# Side-chain swaps in a nanobody against a bacterial DUF2203 family protein

Target, a bacterial DUF2203 family protein: MGKKYFTVDEVNELIPQLDHHFRKMLLHKKEMSKTTVRLRKLGVEPQLLEAAPPSGAPNVQELHRQLQNHYFSFKQNLLAIERTGGEIKDLELGRVDFPSLEDGREGRLTWQLGVTEAAYRHPLSEEGQSLPFEKAKIRRVG

Starting nanobody, numbered sequentially along the chain: DVQLQESGGGLVQAGGSLRLSCAASGSILLFFTLGWWRQAPGKEREFVARINLLGETTLADSVKGRFTISIDSAENTLALQMNRLKPEDTAVYYCFARSGREYWGQGTQVTVSS

Modelled complex:
């Protein structure tokens, strides 16, 4: 008795939030990648999430601080999306699915990054898993 | 709290393959590092493989070229594909996730017979 099913209108109302948080996630993920490259160019393997701050020159310490900050921001934006009830299904293409019902049967309403007005409905696989976006039949609902 | 559950272990002949999966109760994307460790009887737990949020992988020298680690975000699972298995790969395999704290699964037995 705890599962919420979403309507098209409910998902569409969330799109501005989804778009904002997903873009922030990708921004911070990109910044994490850049920061790890910079550390490796200095001969340092990145040490995210160590109990104590990594030792080293001030520029190495600053890069680790930046890495930790970007990771924290990535995580906060991911959690914000999940608090809407959405499930992130593709981090690279930017896909978020919501549980839905059509004719009493479970399905998914999908938002994809860059789409501003409509969620797409697609069926679950035979194993109850969402199909990849590129393989699902896509029907605009607005 | 986070719960990790391994599956896919079992008995296999040397030269064979197994695929381990680790399911998480929350999003595995919340963890910067995910991975696999193993423990043979009477030995300390040893590192096998890890993958980070950025897709970067590290494997122990003893398994390089034979094992592959991957994340399936759509399935919310971590996988370990183990090929060309050897008797020395026999162990309990543990899934782990890390983001400050470390979380561990209960382990799955992999047994490789000669």

All structures and binding effects described here are computed predictions, not experimental measurements.

## 1. F32→V + L54→E

This design is expected to be a much weaker binder than the starting sequence. In the parent, F32 of CDR1 lies against target M32, L48 and Y71 and hydrogen-bonds to Y71 through its backbone, while L54 of CDR2 also rests on target M32. The variant has no reliable pose. Shrinking one hydrophobic side chain and charging the other may undermine this nonpolar contact, but their effects cannot be separated.

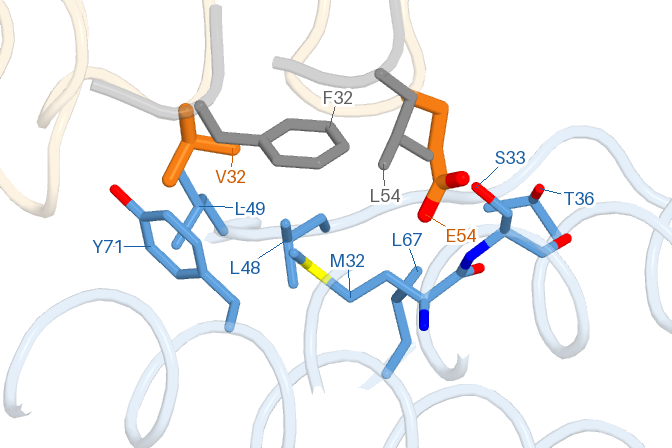
F32→V + L54→E laid onto the parent's pose near target M32, L48 and Y71, with old side chains gray, new ones orange and target residues blue. Each close-up shows one of several predicted models, with close polar atoms joined by dashes; some don't hold up in repeat predictions, and the text doesn't count them.

## 2. R98→F + S99→V

A weaker binder is expected from these CDR3 swaps. The nanobody's R98 only grazes target L49, and S99 sits against target Y71. With both polar side chains made hydrophobic, no dependable complex is predicted, so the responsible swap is unclear.

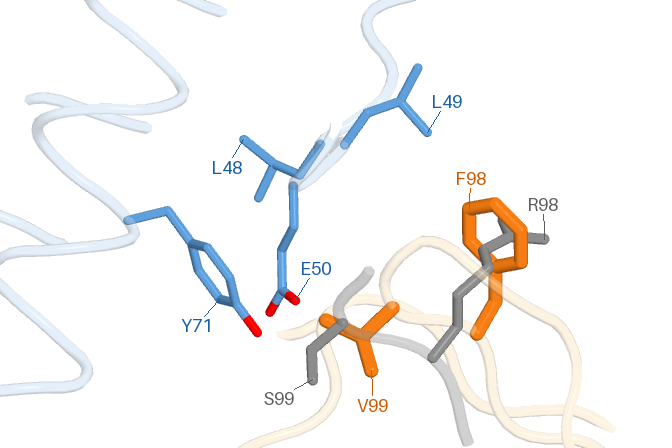
R98→F + S99→V beside target L48, L49, E50 and Y71.

## 3. F31→Y

The added hydroxyl in CDR1 is expected to give a stronger binder. Both rings merely brush target Y71, so the contacts do not explain the gain. Y31 is carried into the parent sequence.

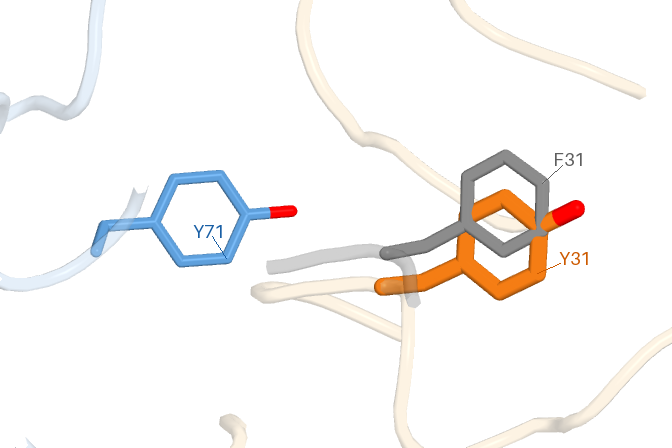
F31→Y beside target Y71.

## 4. E56→I

Against the updated parent sequence, this design is expected to be a weaker binder. E56 in CDR2 forms a salt bridge with R40 on a target helix, whereas isoleucine makes only glancing contact with target T36 and R40. Loss of the charge pair is the likely cause, and E56 stays.

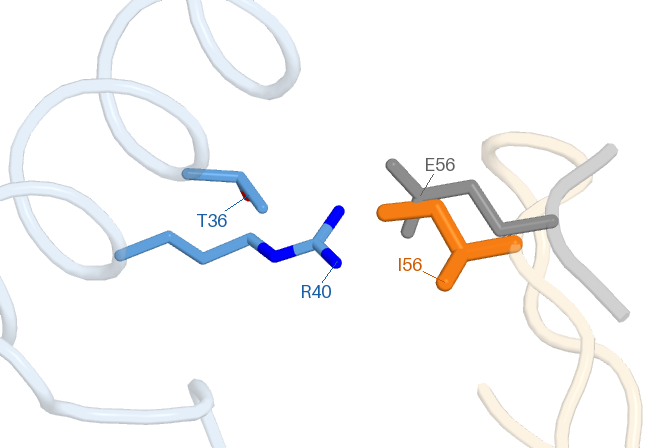
E56→I beside target T36 and R40.

## 5. S27→K + R98→K

Together these swaps are expected to make a much weaker binder. S27 in CDR1 hydrogen-bonds to target E82, while the nanobody's R98 has no persistent contact in this parent. Lysine could in principle pair with that glutamate, yet no credible pose emerges. Nearby opposite charge is evidently no guarantee, although either swap could be responsible.

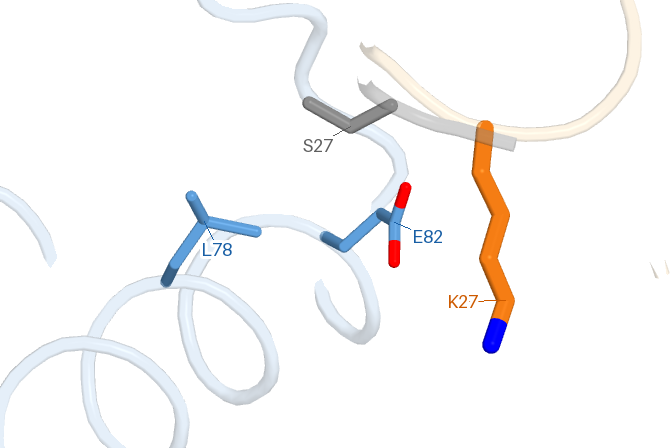
S27→K beside target L78 and E82.

## 6. S27→H + F32→H

The double histidine design is expected to be a weaker binder. The nanobody's H27 lies against target L78 and E82 but lacks serine's hydrogen bond. Its H32 still meets target Y71, while losing M32, L48 and the backbone hydrogen bond. A new contact between N52 of CDR2 and target L48 apparently fails to offset these losses.

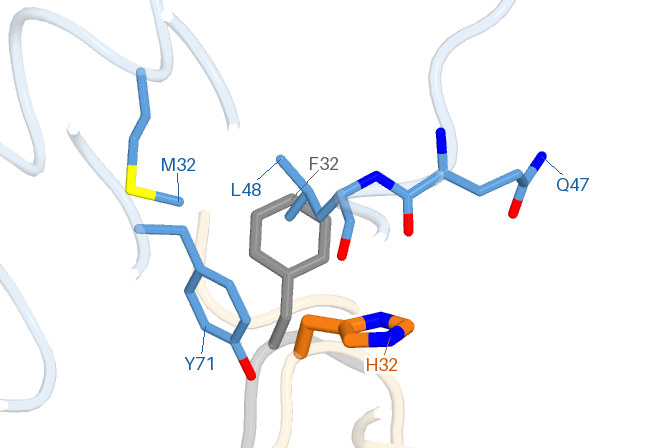
F32→H among target M32, Q47, L48 and Y71.

## 7. F32→I

Here the expectation is a much weaker binder. The nanobody adopts a different pose, with I32 against target K89, D90 and L91, away from the M32, L48 and Y71 patch that held phenylalanine. Since both side chains are hydrophobic, shape or size probably matters for holding the original pose in this parent.

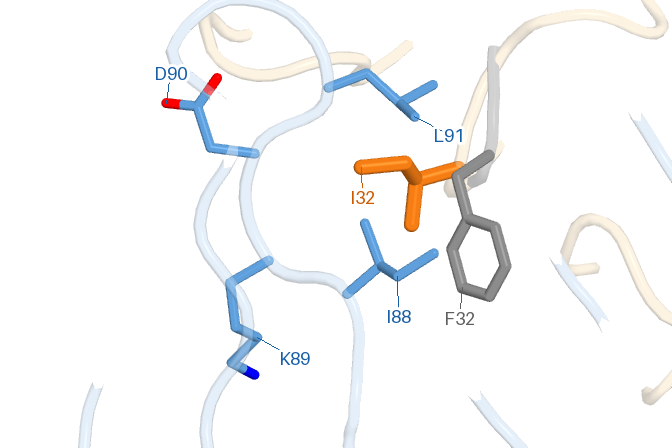
F32→I near target I88, K89, D90 and L91, with the old binder laid onto the new pose.

## 8. S27→R + L53→Q

This pair is expected to yield a much weaker binder than the parent sequence. In the parent, S27 hydrogen-bonds to target E82, and L53 of CDR2 nestles against the target's helical Y71 and F74. The variant cannot be placed reliably. A polar amide may suit those rings poorly, and arginine may be awkward in serine's place, but neither swap is tested alone.

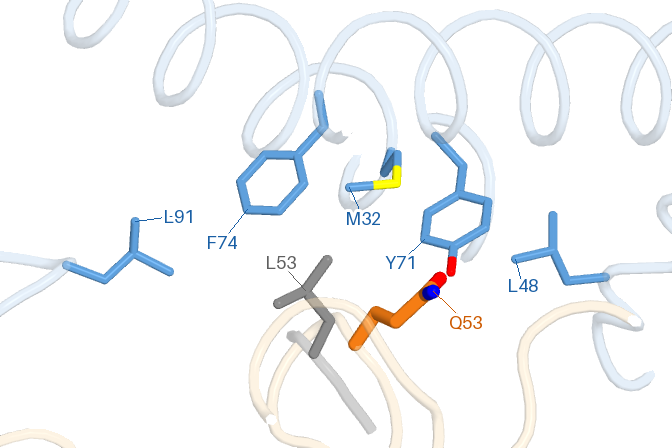
L53→Q laid onto the parent's pose near target M32, L48, Y71, F74 and L91.

## 9. T33→I + T57→I

The outcome is an expected weaker binder. Neither position, in CDR1 and CDR2 respectively, touches the target consistently before or after the swaps. The hydrogen bond from the nanobody's S27 to target E82 disappears, suggesting an indirect effect on loop position.

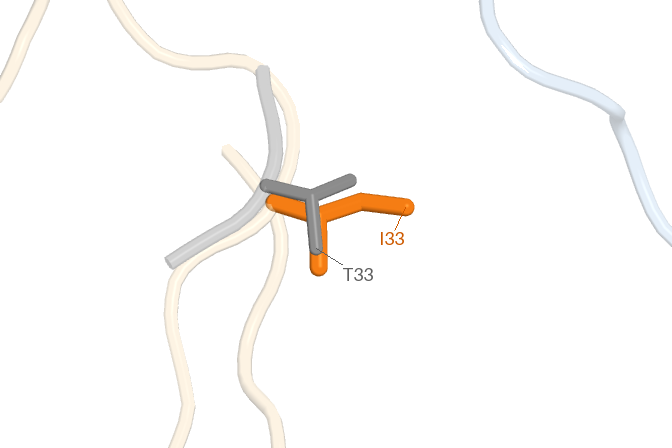
T33→I, with no target residue close enough to be drawn.

## 10. L54→S + E56→Q

With both CDR2 swaps, the nanobody is expected to be a much weaker binder. Serine lacks the nonpolar bulk that L54 sets against target M32, and glutamine lacks the charge that pairs E56 with target R40. No trustworthy pose results, plausibly because two neighboring anchors are compromised at once.

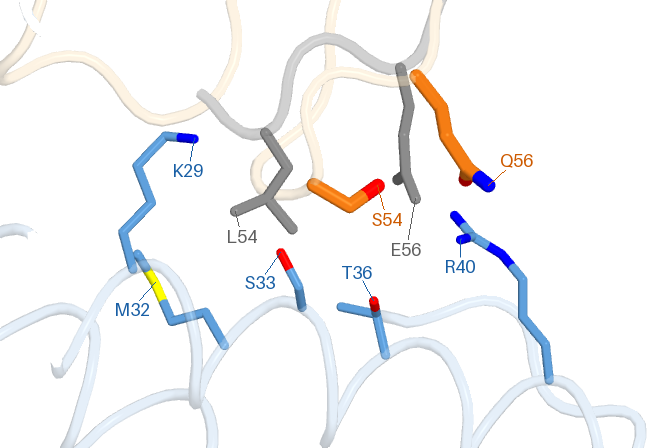
L54→S + E56→Q laid onto the parent's pose near target K29, M32, S33, T36 and R40.

## 11. L29→F + G100→Y

This design is expected to be a stronger binder and becomes the parent sequence. In CDR1, L29 touches target L78, I88 and L91, whereas F29 keeps only L91. In CDR3, G100 has no lasting contact, but Y100 reaches target E50 and K75. Two hydrogen bonds are lost, from framework A74 to the backbone of target K89 and from the nanobody's S99 to target Y71. The added CDR3 surface may outweigh these losses, though neither swap can be credited alone.

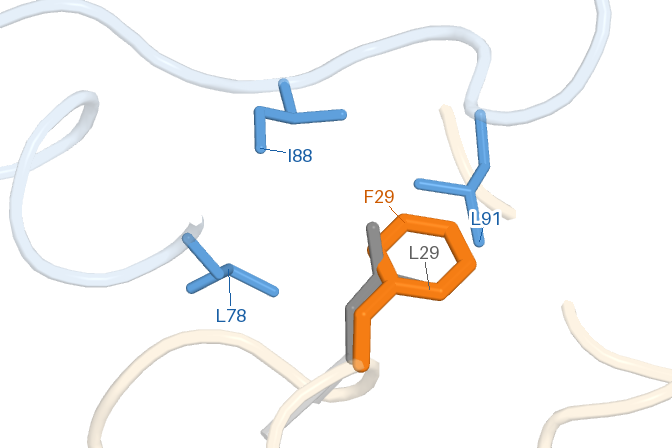
L29→F beside target L78, I88 and L91.

## 12. F32→M + R98→S

A much weaker binder than the new parent sequence is expected. The nanobody's F32 rests on target M32 and Y71, and its R98 skims target L48. Both replacements only skim target L49, and the pose shifts. The nanobody's Y31 gains contacts with target Y71, K75 and L78, but its F29 leaves L91, and its L30 loses L79 and the backbone hydrogen bond to Y71. Flexible methionine may hold CDR1 in place less well, although serine could contribute.

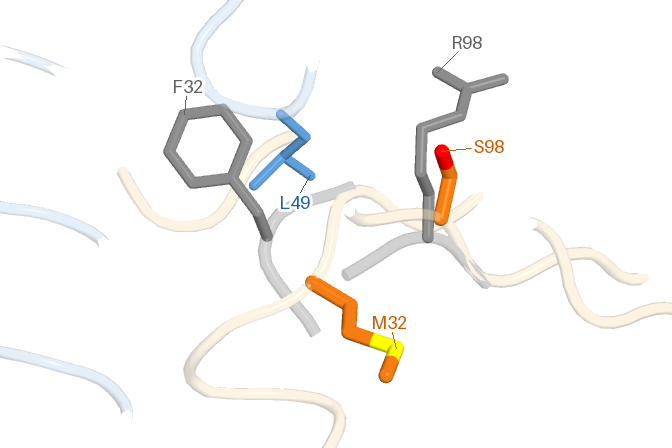
F32→M + R98→S near target L49, with the old binder laid onto the new pose.

## 13. R98→P

This swap is expected to leave binding about the same. Arginine lightly touches target L48, and proline lightly touches L49 and E50 in the same target loop. The arginine side chain therefore seems to contribute little in this parent, which is retained.

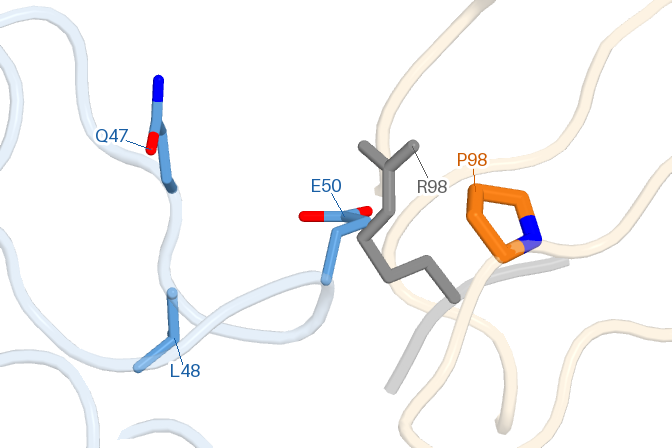
R98→P beside target Q47, L48 and E50.

## 14. L30→A + F32→I

These CDR1 swaps are expected to produce a stronger binder, and both enter the parent sequence. A30 gives up leucine's contacts with target L78 and L79 but keeps the backbone hydrogen bond to Y71. I32 retains phenylalanine's contacts with target M32 and Y71 and adds L48 and L49. The nanobody's S27 gains contact with target L78 and a backbone hydrogen bond to E82, while its N52 meets target L48.

The contrast with design 7, where F32→I alone is expected to give a much weaker binder, points to context. Trimming position 30 may let the loop settle around isoleucine, but F29 and Y100 are also present now and could matter.

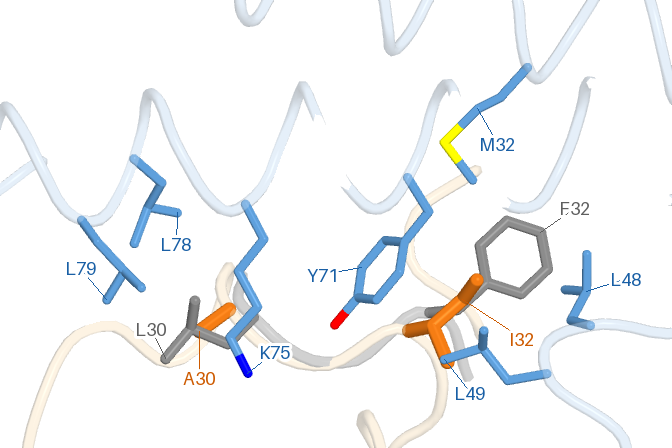
L30→A + F32→I among target M32, L48, L49, Y71, K75, L78 and L79.

## 15. L54→P

Proline here is expected to make a much weaker binder. L54 rests on target M32, and the variant has no convincing pose. Proline may both shorten that contact and distort CDR2. Together with designs 1 and 10, this suggests that the position favors leucine's nonpolar reach.

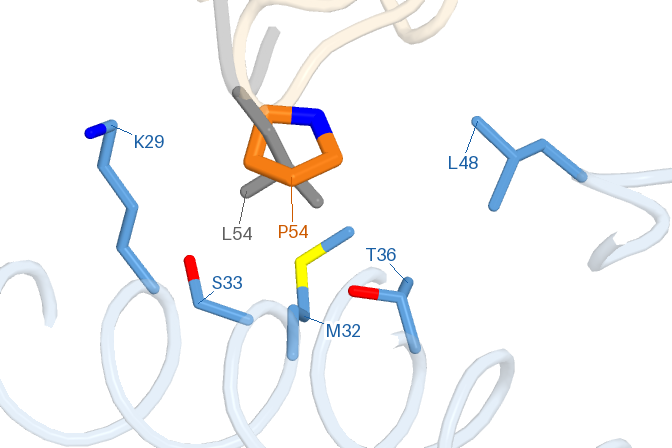
L54→P laid onto the parent's pose near target K29, M32, S33, T36 and L48.

## 16. F29→L + Y100→P

Relative to the parent sequence, this design is expected to be a much weaker binder. In this parent, F29 spans target I88 and L91, and Y100 spans target L49 and Y71. Leucine keeps only I88, and proline only L49. The nanobody's I32 also loses target M32, its N52 loses L48, and its S27 loses L78. New hydrogen bonds from its S27 to target E82 and its S73 to the target K89 backbone apparently cannot replace that packing.

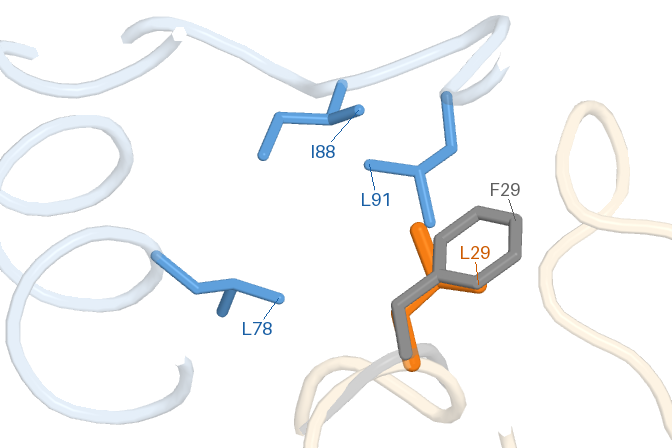
F29→L beside target L78, I88 and L91.

## The resulting nanobody and what the target favors

Design 14 is the best overall, carrying L29→F + L30→A + F31→Y + F32→I + G100→Y. It has a confidently predicted interface and is expected to be a much stronger binder than the starting nanobody.

Final sequence: DVQLQESGGGLVQAGGSLRLSCAASGSIFAYITLGWWRQAPGKEREFVARINLLGETTLADSVKGRFTISIDSAENTLALQMNRLKPEDTAVYYCFARSYREYWGQGTQVTVSS

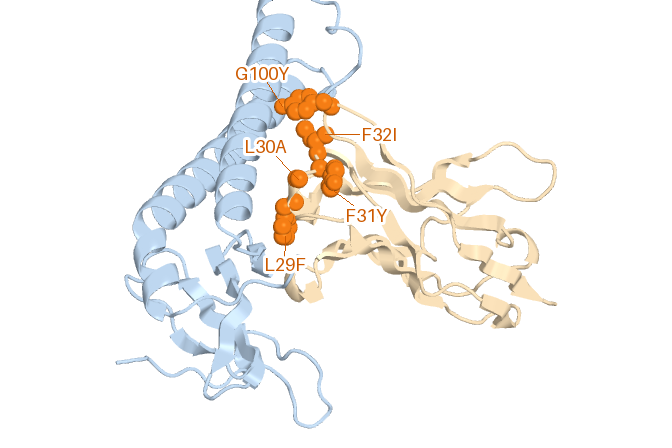
The final complex, with the target pale blue, the nanobody pale orange and side chains that differ from the start as orange spheres.

The predictions favor hydrophobic coverage of target M32, L48, L49, Y71 and F74, supplied mainly by the nanobody's I32, L53 and L54. Isoleucine at binder position 32 is favored only in the context of F29, A30 and Y100. Aromatic residues are favored jointly at binder positions 29, against target I88 and L91, and 100, against target L49 and Y71. Tyrosine is preferred at binder position 31 for reasons the contacts leave open.

Around this core, the predictions favor an acid at binder position 56 to pair with target R40, and a small serine at 27 beside target L78 and E82. Binder position 30 can be small because its backbone makes the hydrogen bond to target Y71. The final model also has hydrogen bonds from the nanobody's S99 to target Y71 and K75, its A74 to target K89, and its R98 to the backbone of target L48 and L49, although position 98 tolerates proline in an earlier parent.

The predictions disfavor removing the charge at binder position 56 and placing proline at 54. On the less direct evidence of paired swaps, they also disfavor polar residues at 32, 53 or 54, long basic residues at 27, and stripping the aromatic rings from 29 and 100.